# Fitting a minibinder to the helical surface of Cmr5

The site on this target posed a problem of mixed chemistry. Its helices and loops placed greasy side chains, which favor burial, near charged ones, which need water or a polar partner. The target was Cmr5, a CRISPR type III-B/RAMP module-associated protein from Desulfovibrionaceae, and the binder was an 81-residue helical minibinder. All structures and changes in binding were computed, not measured.

Target sequence: MLRSQQYSDLVFKEVERLLGRADFSHKRYKSLCRRAGGIFRTVGLIQFMAFIEAKADDDNNDHYKALGEQLRRELHELSLVEDFERDAFLRIVRTSQLPEYMHISRSVLELLQWHKRISEVMIVGEADDHDEGE

Starting binder: SDEAAAAFVAEVEQEVADDKGDTEKSRTRRKVKRAFVRSVRELLNALANPAAGLTEQEKADARILIEREIKGFKNLMKILS

This is the structural model for those sequences.
């Protein structure tokens, strides 16, 4: 209950900040947010973050860059960020951090579900987003 | 098995070396493949090396992670195909 409201408040602030960007495709961001949770459930935390980062390296993919930056700030605010991306899996095993890794993974999925809900509400572009999904 | 996983990781690494494409799609796939190889190979090497000294619980946890990451990676390659 309290955690759910904490997550929604963080995500609301991030999406609200995004609305002020003039040279940004909010429609593509909204479409990404619709699909991100499904991708995450299919590939898991590390593969998802690698995918977002790889897409964000292309200058034409500002919506991926934005979502990646939003997630990193949200995790930081929740004190859930670990420096495990550089030496993650052996260190996770050696330090008995598998439960914490799974907890962070669940938290990211919850944040992505809030990004979907809130982007649907706040990014009005009432147009059907089918073009982005292609 | 550990051996099958190691062979798969080695195959993915070879795919990166062989892929010379310069499209955004090719660059994305190579970056994801490199991240996958880096994250999983370290675990496989520790499993194969008695000197690494993994406990039985650590070995079990390592195999859980490897299986999950291979499954996720294969699904991601379908998405990026």
């Amino acid at each position: 209950m309290l955690r759910s409201q904490q997550y929604s408040d963080l995500v609301f602030k991030e999406v609200e900040r995004l609305l002020g960007r003039a040279d940004f495709s909010h429609k593509r961001y909204k479409s990404l947010c619709r699909r991100a949770g499904g991708i995450f459930r299919t590939v898991g935390l590390i593969q998802f973050m690698a995918f977002i980062e790889a897409k964000a390296d292309d200058d034409n993919n500002d919506h991926y860059k934005a979502l990646g930056e939003q997630l990193r700030r949200e995790l930081h605010e929740l004190s859930l960020v670990e420096d495990f991306e550089r030496d993650a899996f052996l260190r996770i095993v050696r330090t008995s951090q598998l439960p914490e890794y799974m907890h962070i993974s669940r938290s990211v999925l919850e944040l992505l579900q809030w990004h979907k809900r809130i982007s649907e509400v706040m990014i009005v572009g009432e147009a059907d987003d089918h073009d982005e999904g292609e | 098995s550990d051996e099958a996983a190691a062979a798969f990781v080695a195959e993915v690494e070879q795919e990166v070396a062989d892929d010379k494409g310069d499209t955004e799609k090719s660059r994305t796939r190579r970056k994801v493949k490199r991240a996958f190889v880096r994250s999983v190979r370290e675990l496989l090497n520790a499993l194969a090396n008695p000197a690494a000294g993994l406990t039985e619980q650590e070995k079990a946890d390592a195999r859980i992670l490897i299986e999950r990451e291979i499954k996720g990676f294969k699904n991601l390659m379908k998405i990026l195909s």

Each round edited the best design so far and was compared with it.

## The charged patch around target Lys55 and Asp58

In round 1, Glu24Leu rendered the binder far less potent in the prediction. Glu24, on the binder's second helix, had formed a salt bridge with target Lys55 and a hydrogen bond with Asn61, while lying against the like-charged Asp58. Leucine kept only the contact with Asp58. The lost polar bonds probably mattered more than any relief from repulsion, and the edit was dropped.

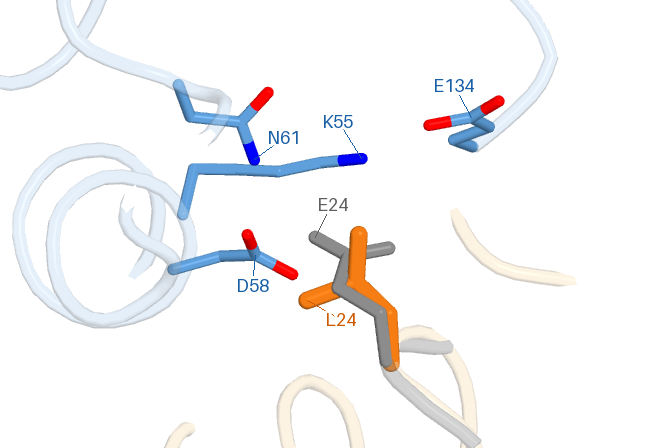
Glu24Leu with target Lys55, Asp58, Asn61 and Glu134, showing the old side chain in gray, the new one in orange and target residues in blue. Throughout, dashed lines are the polar contacts of just the one model drawn; the discussion ignores those that don't recur across predictions.

For round 2's Glu24Thr variant, predicted affinity fell. Threonine, polar but short and uncharged, only grazed target Asp58 and replaced neither bond. Binder Arg27 also lost its salt bridge to Asp58. Both substitutions suggested that this position needed glutamate's reach and charge, and Glu24 stayed.

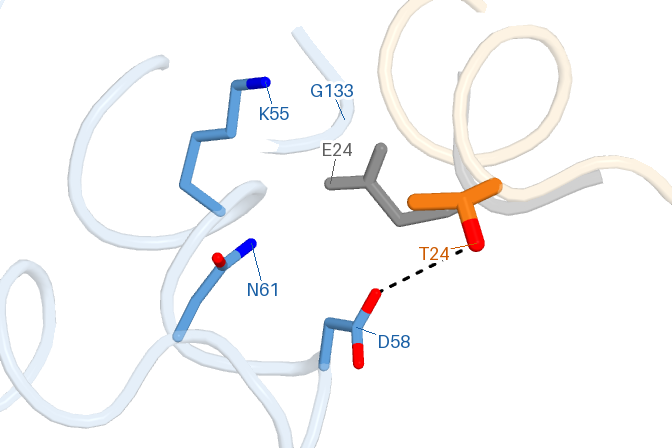
Glu24Thr with target Lys55, Asp58, Asn61 and Gly133.

## The binder's second helix and the loop after it

In round 3, modelled binding by the Ala52Ile and Ile79Val variant trailed far behind that of the starting design. Binder loop residue 52 kept its hydrogen bond to target Arg94, which came from the backbone. On the third helix, valine gave up Ile79's faint touch on target Ile39 and Val43. These small changes did not explain so large a drop, and neither edit could be blamed alone. Both were discarded.

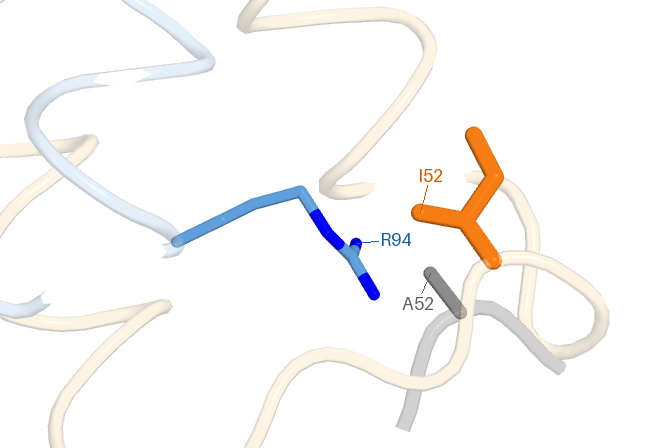
Ala52Ile with target Arg94.

With Phe36Val installed in round 4, the design was predicted to be a much inferior binder. Both residues merely brushed target Gln47, yet the binder shifted. Its Ser39, Glu42 and Leu43 lost contacts with target Phe89 and Leu90, and Glu42 paired with target Arg94. The large ring may have supported the binder's own helix packing, and it was retained.

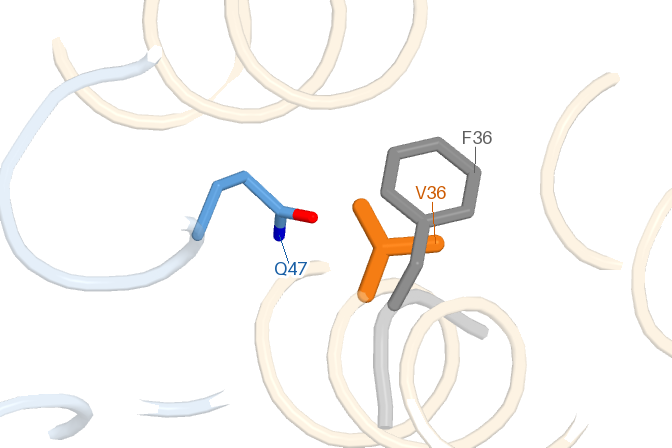
Phe36Val with target Gln47.

In round 5's model, Ala46Met appeared to leave the binder far worse at binding. Alanine, on the second helix, had lightly touched target Leu90, whereas the longer methionine found no lasting partner. The same contacts with Phe89 and Leu90 disappeared. Extra length had bought no new packing, though the cause of the drop was unclear. Ala46 stayed.

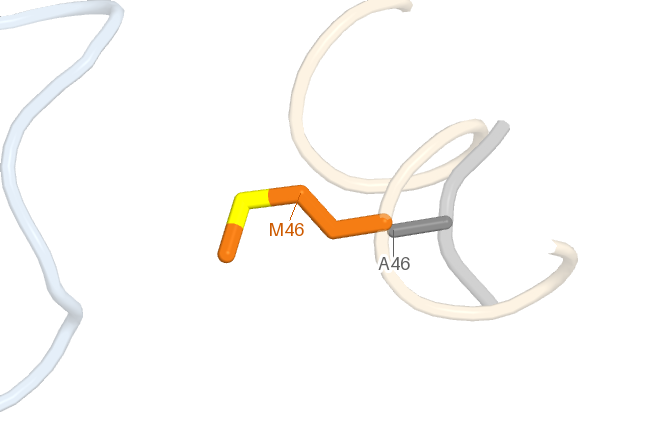
Ala46Met, with the old binder laid onto the new pose and no target residue near enough to draw.

## The binder's third helix

Adding Ala62Val and Leu76Phe in round 6 was expected to make binding much weaker. Binder Ala62 had just reached target Val93, while Leu76 had nestled against Val43, Gln47 and Phe51. The variant could not be placed reliably on the target, so its contacts were unknown. Crowding by phenylalanine was plausible, but valine could also have contributed. Neither was kept.

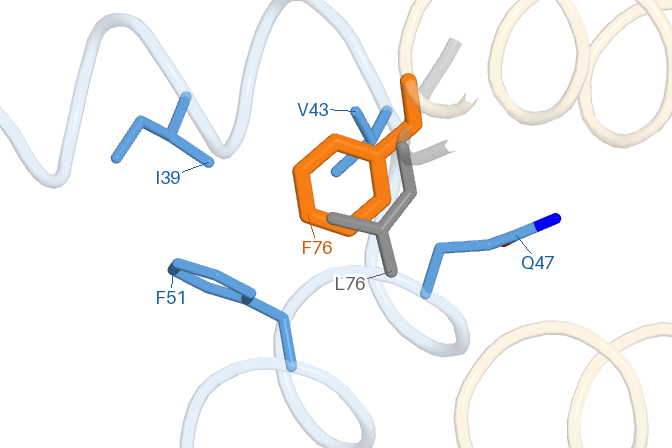
Leu76Phe with target Ile39, Val43, Gln47 and Phe51.

In round 7, Leu76Ile rendered the binder far less potent by prediction. Isoleucine still met target Val43 and Phe51 but lost Gln47, and the binder shifted, again giving up contacts with Phe89 and Leu90. Isoleucine is as large and greasy as leucine but branches nearer the backbone, so this spot apparently selected for shape. Leu76 remained.

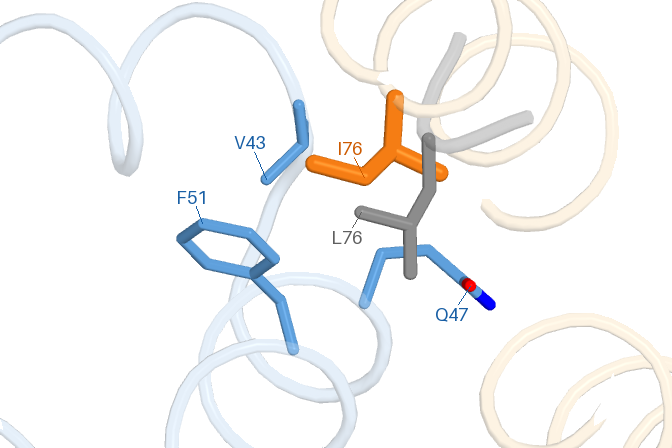
Leu76Ile with target Val43, Gln47 and Phe51.

For round 8's variant, carrying Asp61Leu and Leu65Tyr, computed affinity fell steeply. Binder Asp61 had rested on target Leu98, and Leu65 had sat among Phe89, Leu98 and Tyr101. No trustworthy arrangement emerged for the variant. Tyrosine may have overfilled leucine's space, or removing aspartate's charge may have hurt. The pair was set aside.

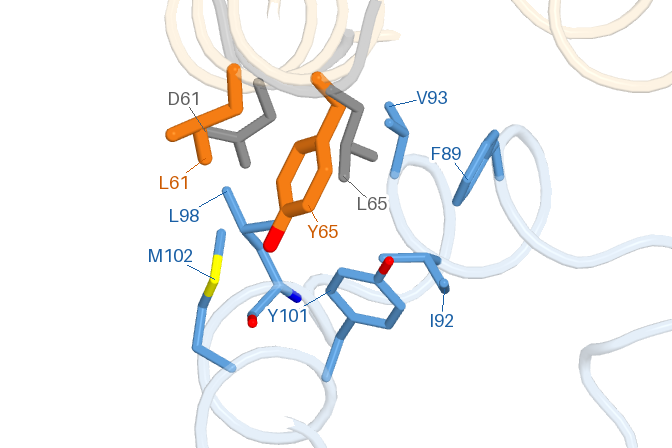
Leu65Tyr and Asp61Leu laid onto the earlier design's pose, with target Phe89, Ile92, Val93, Leu98, Tyr101 and Met102.

In round 9, predicted binding by the Ala62Asn variant surpassed that of the starting design, and it became the best design so far. Alanine had grazed target Val93, but asparagine made no persistent target contact. Elsewhere, binder Glu42 gained a salt bridge to target Arg94 and Ile64 settled on Leu98, while Ser39, Glu42 and Leu43 lost their contacts with Phe89 and Leu90.

Those same changes had accompanied the losses in rounds 4 and 7, so they could not by themselves explain this gain or those drops. Asparagine's benefit was presumably indirect.

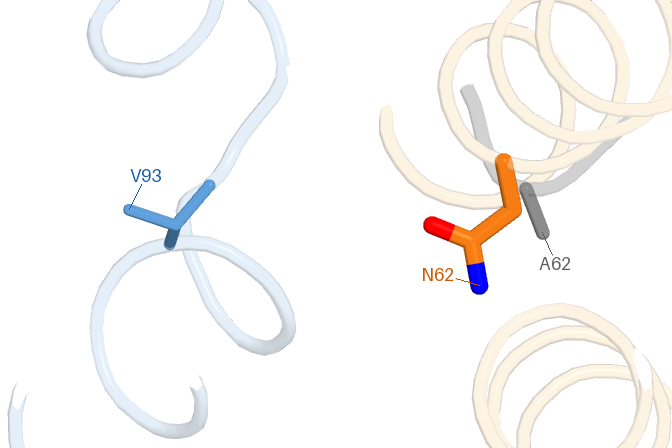
Ala62Asn with target Val93.

## Around target Phe51 and Leu98

With Val32Met and Gly72Ile installed in round 10, the design was predicted to prove a far inferior binder. Val32, on the second helix, had lain against target Phe51. Gly72, on the third, had sat lightly against Thr42, Val43 and Gln47. The variant had no dependable placement. Both edits added bulk where the proteins already met, so either might have held them apart, and both were dropped.

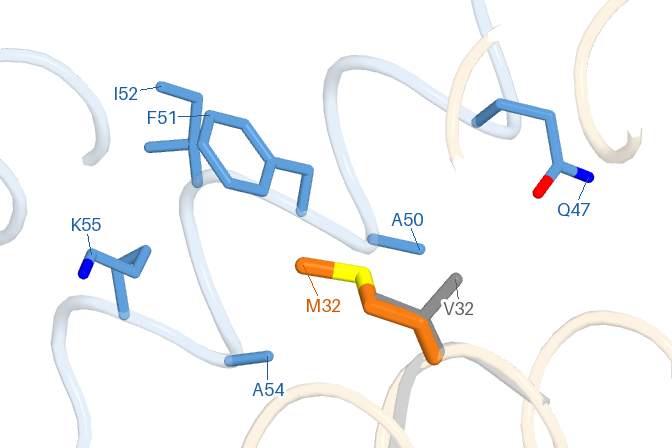
Val32Met laid onto the earlier design's pose, with target Gln47, Ala50, Phe51, Ile52, Ala54 and Lys55.

In round 11's model, Val16Ile with Ile64Leu appeared to leave the binder no better or worse. Position 16, on the first helix, had no regular target contact with either residue. On the third helix, leucine only skimmed target Leu98, where isoleucine had packed against it. That contact seemed to tolerate loosening, at least in this pairing. Neither edit was carried forward.

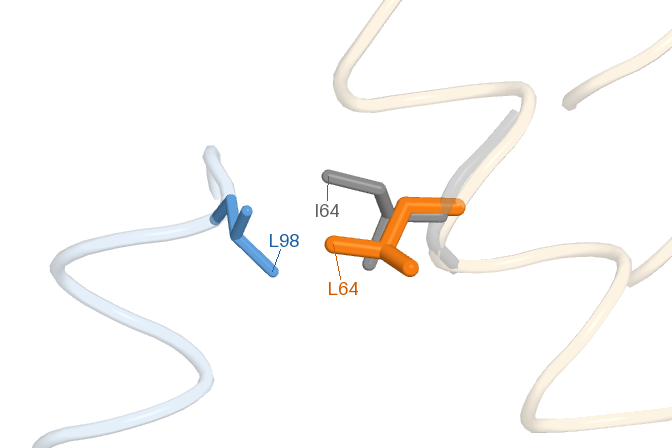
Ile64Leu with target Leu98.

Adding Ala60Lys in round 12 made essentially no difference to expected binding. Neither residue at this third-helix position engaged the target, so lysine's charge probably faced water. Binder Thr28 picked up a contact with target Phe51 without evident benefit, and Ala60 was retained.

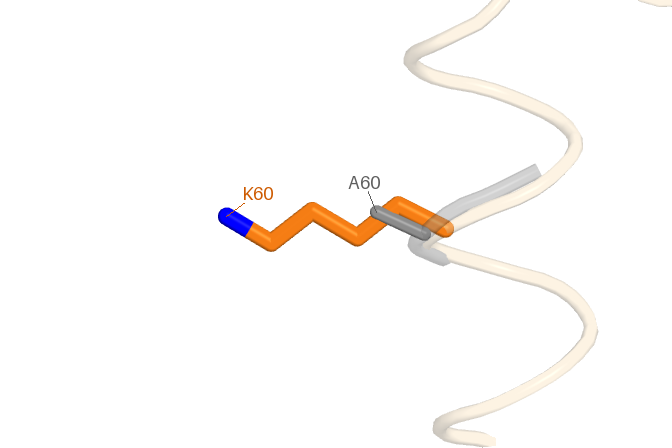
Ala60Lys, with no target residue near enough to draw.

## Across target Arg94, Tyr101, Ile46 and Phe51

In round 13, Glu42Asp with Arg68Ile rendered the binder neither more nor less potent in the prediction. On the second helix, the shorter aspartate preserved the salt bridge to target Arg94 but lost glutamate's packing against it. On the third, isoleucine lay on target Tyr101, whereas arginine had lain on Met102. The edits may each have been neutral or may have cancelled, and the pair was not adopted.

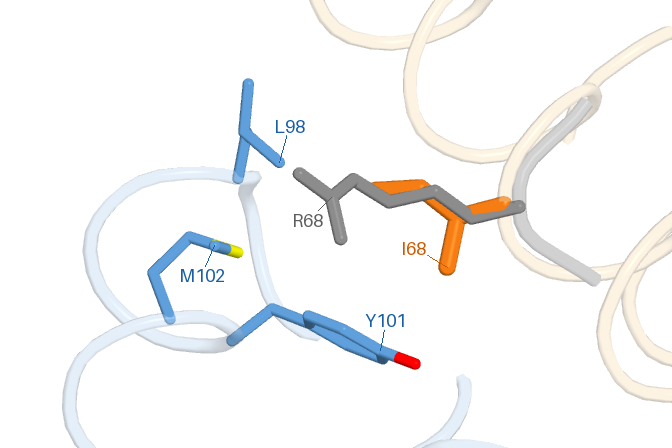
Arg68Ile with target Leu98, Tyr101 and Met102.

For round 14's variant, combining Arg68Ile and Glu69Gln, predicted affinity rose, and both edits entered the best design so far. Ile68 again traded target Met102 for Tyr101, and binder Thr28 gained contact with Phe51. Binder Glu69, which had hydrogen-bonded to target Gln47 and Tyr101 at the start, had by this stage come to rest on Ile46, and glutamine did the same.

A neutral amide should cost less than a carboxylate to bury beside a greasy side chain. That made glutamine a plausible contributor, but neither edit was tested alone.

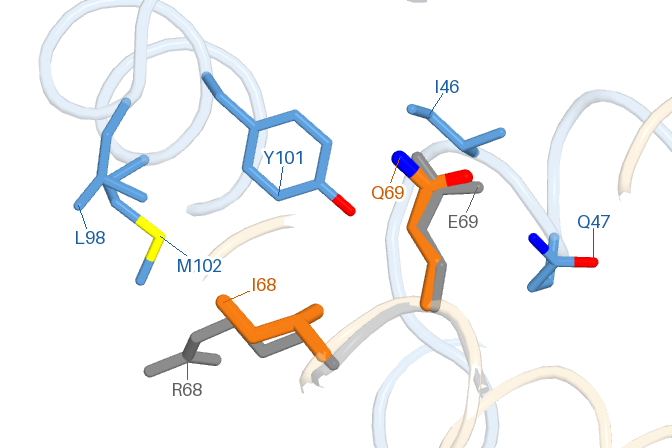
Glu69Gln and Arg68Ile with target Ile46, Gln47, Leu98, Tyr101 and Met102.

In round 15, computed binding by the Val32Phe and Gln69Glu variant lagged far behind that of the best design so far. Phenylalanine extended valine's contact with target Phe51 to Ala50 and Ala54, and the restored glutamate still lay on Ile46. Meanwhile, binder Glu24 lost its bonds to target Lys55 and Asn61, and Arg27 lost its salt bridge to Asp58. The ring may have pried that patch open, although the returning charge could also have hurt. Both edits were rejected.

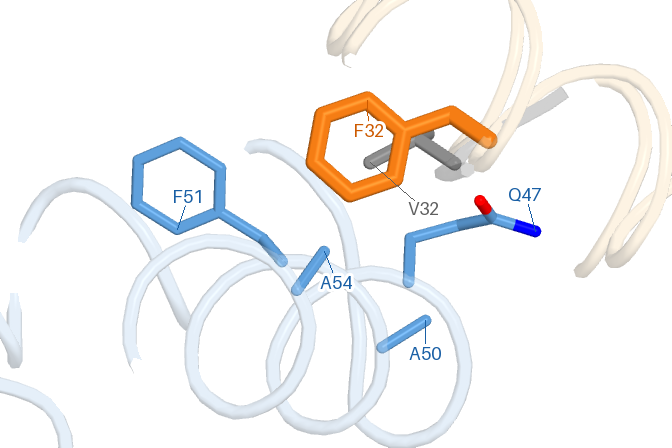
Val32Phe with target Gln47, Ala50, Phe51 and Ala54.

With Arg38Glu installed in round 16, the design was predicted to be an equivalent binder. Arg38, on the second helix, had lain against target Arg94 despite their shared charge. Glutamate kept the contact and formed a salt bridge. Water may have screened both the old repulsion and the new attraction, and the edit was not kept.

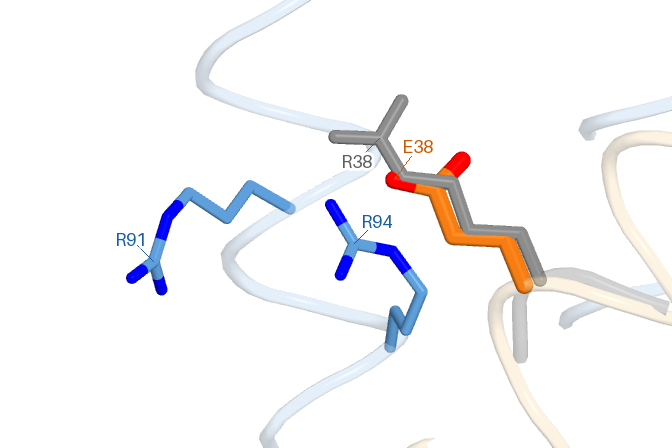
Arg38Glu with target Arg91 and Arg94.

## The assembled interface

The best design overall came from round 14 and carried Ala62Asn, Arg68Ile and Glu69Gln. It was predicted to bind far better than the start, with a confidently modelled interface.

Final binder: SDEAAAAFVAEVEQEVADDKGDTEKSRTRRKVKRAFVRSVRELLNALANPAAGLTEQEKADNRILIEIQIKGFKNLMKILS

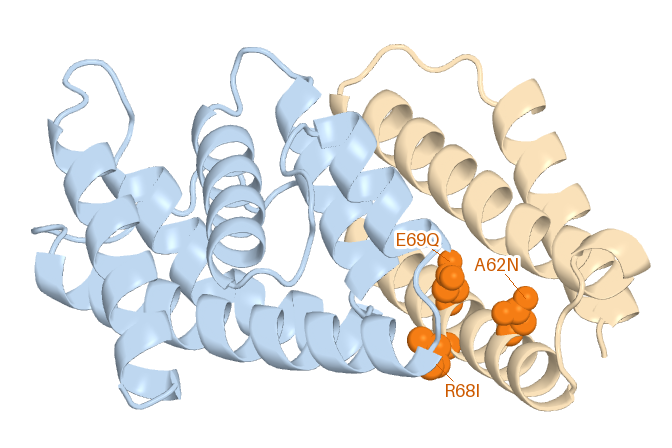
The whole final complex, with the target in pale blue, the binder in pale orange and side chains that differ from the start as orange spheres.

## What this target wants from a binder

The predictions favored a charged patch beside closely fitted hydrophobic packing. Binder Glu24 supplied a long acidic side chain for target Lys55 and Asn61, while the basic Arg27 and Lys31 paired with Asp58 and Asp57. Binder Val32, Leu76 and Leu80 covered target Phe51, and Asn75 hydrogen-bonded to the backbone of Thr42. Aliphatic residues at binder positions 64, 65 and 68 covered target Leu98 and Tyr101.

The models also favored asparagine at binder position 62 and, together with Ile68, neutral glutamine at 69. An acid at 42 paired with target Arg94, but another at 38 added no predicted benefit.

The predictions argued against replacing binder Glu24 with leucine or threonine, shrinking Phe36, lengthening Ala46 or reshaping Leu76. Extra bulk at 32, 65, 72 and 76 also fared badly, though always alongside a second edit. Overall, they favored compact packing that left the polar bonds around target Lys55 and Asp58 intact.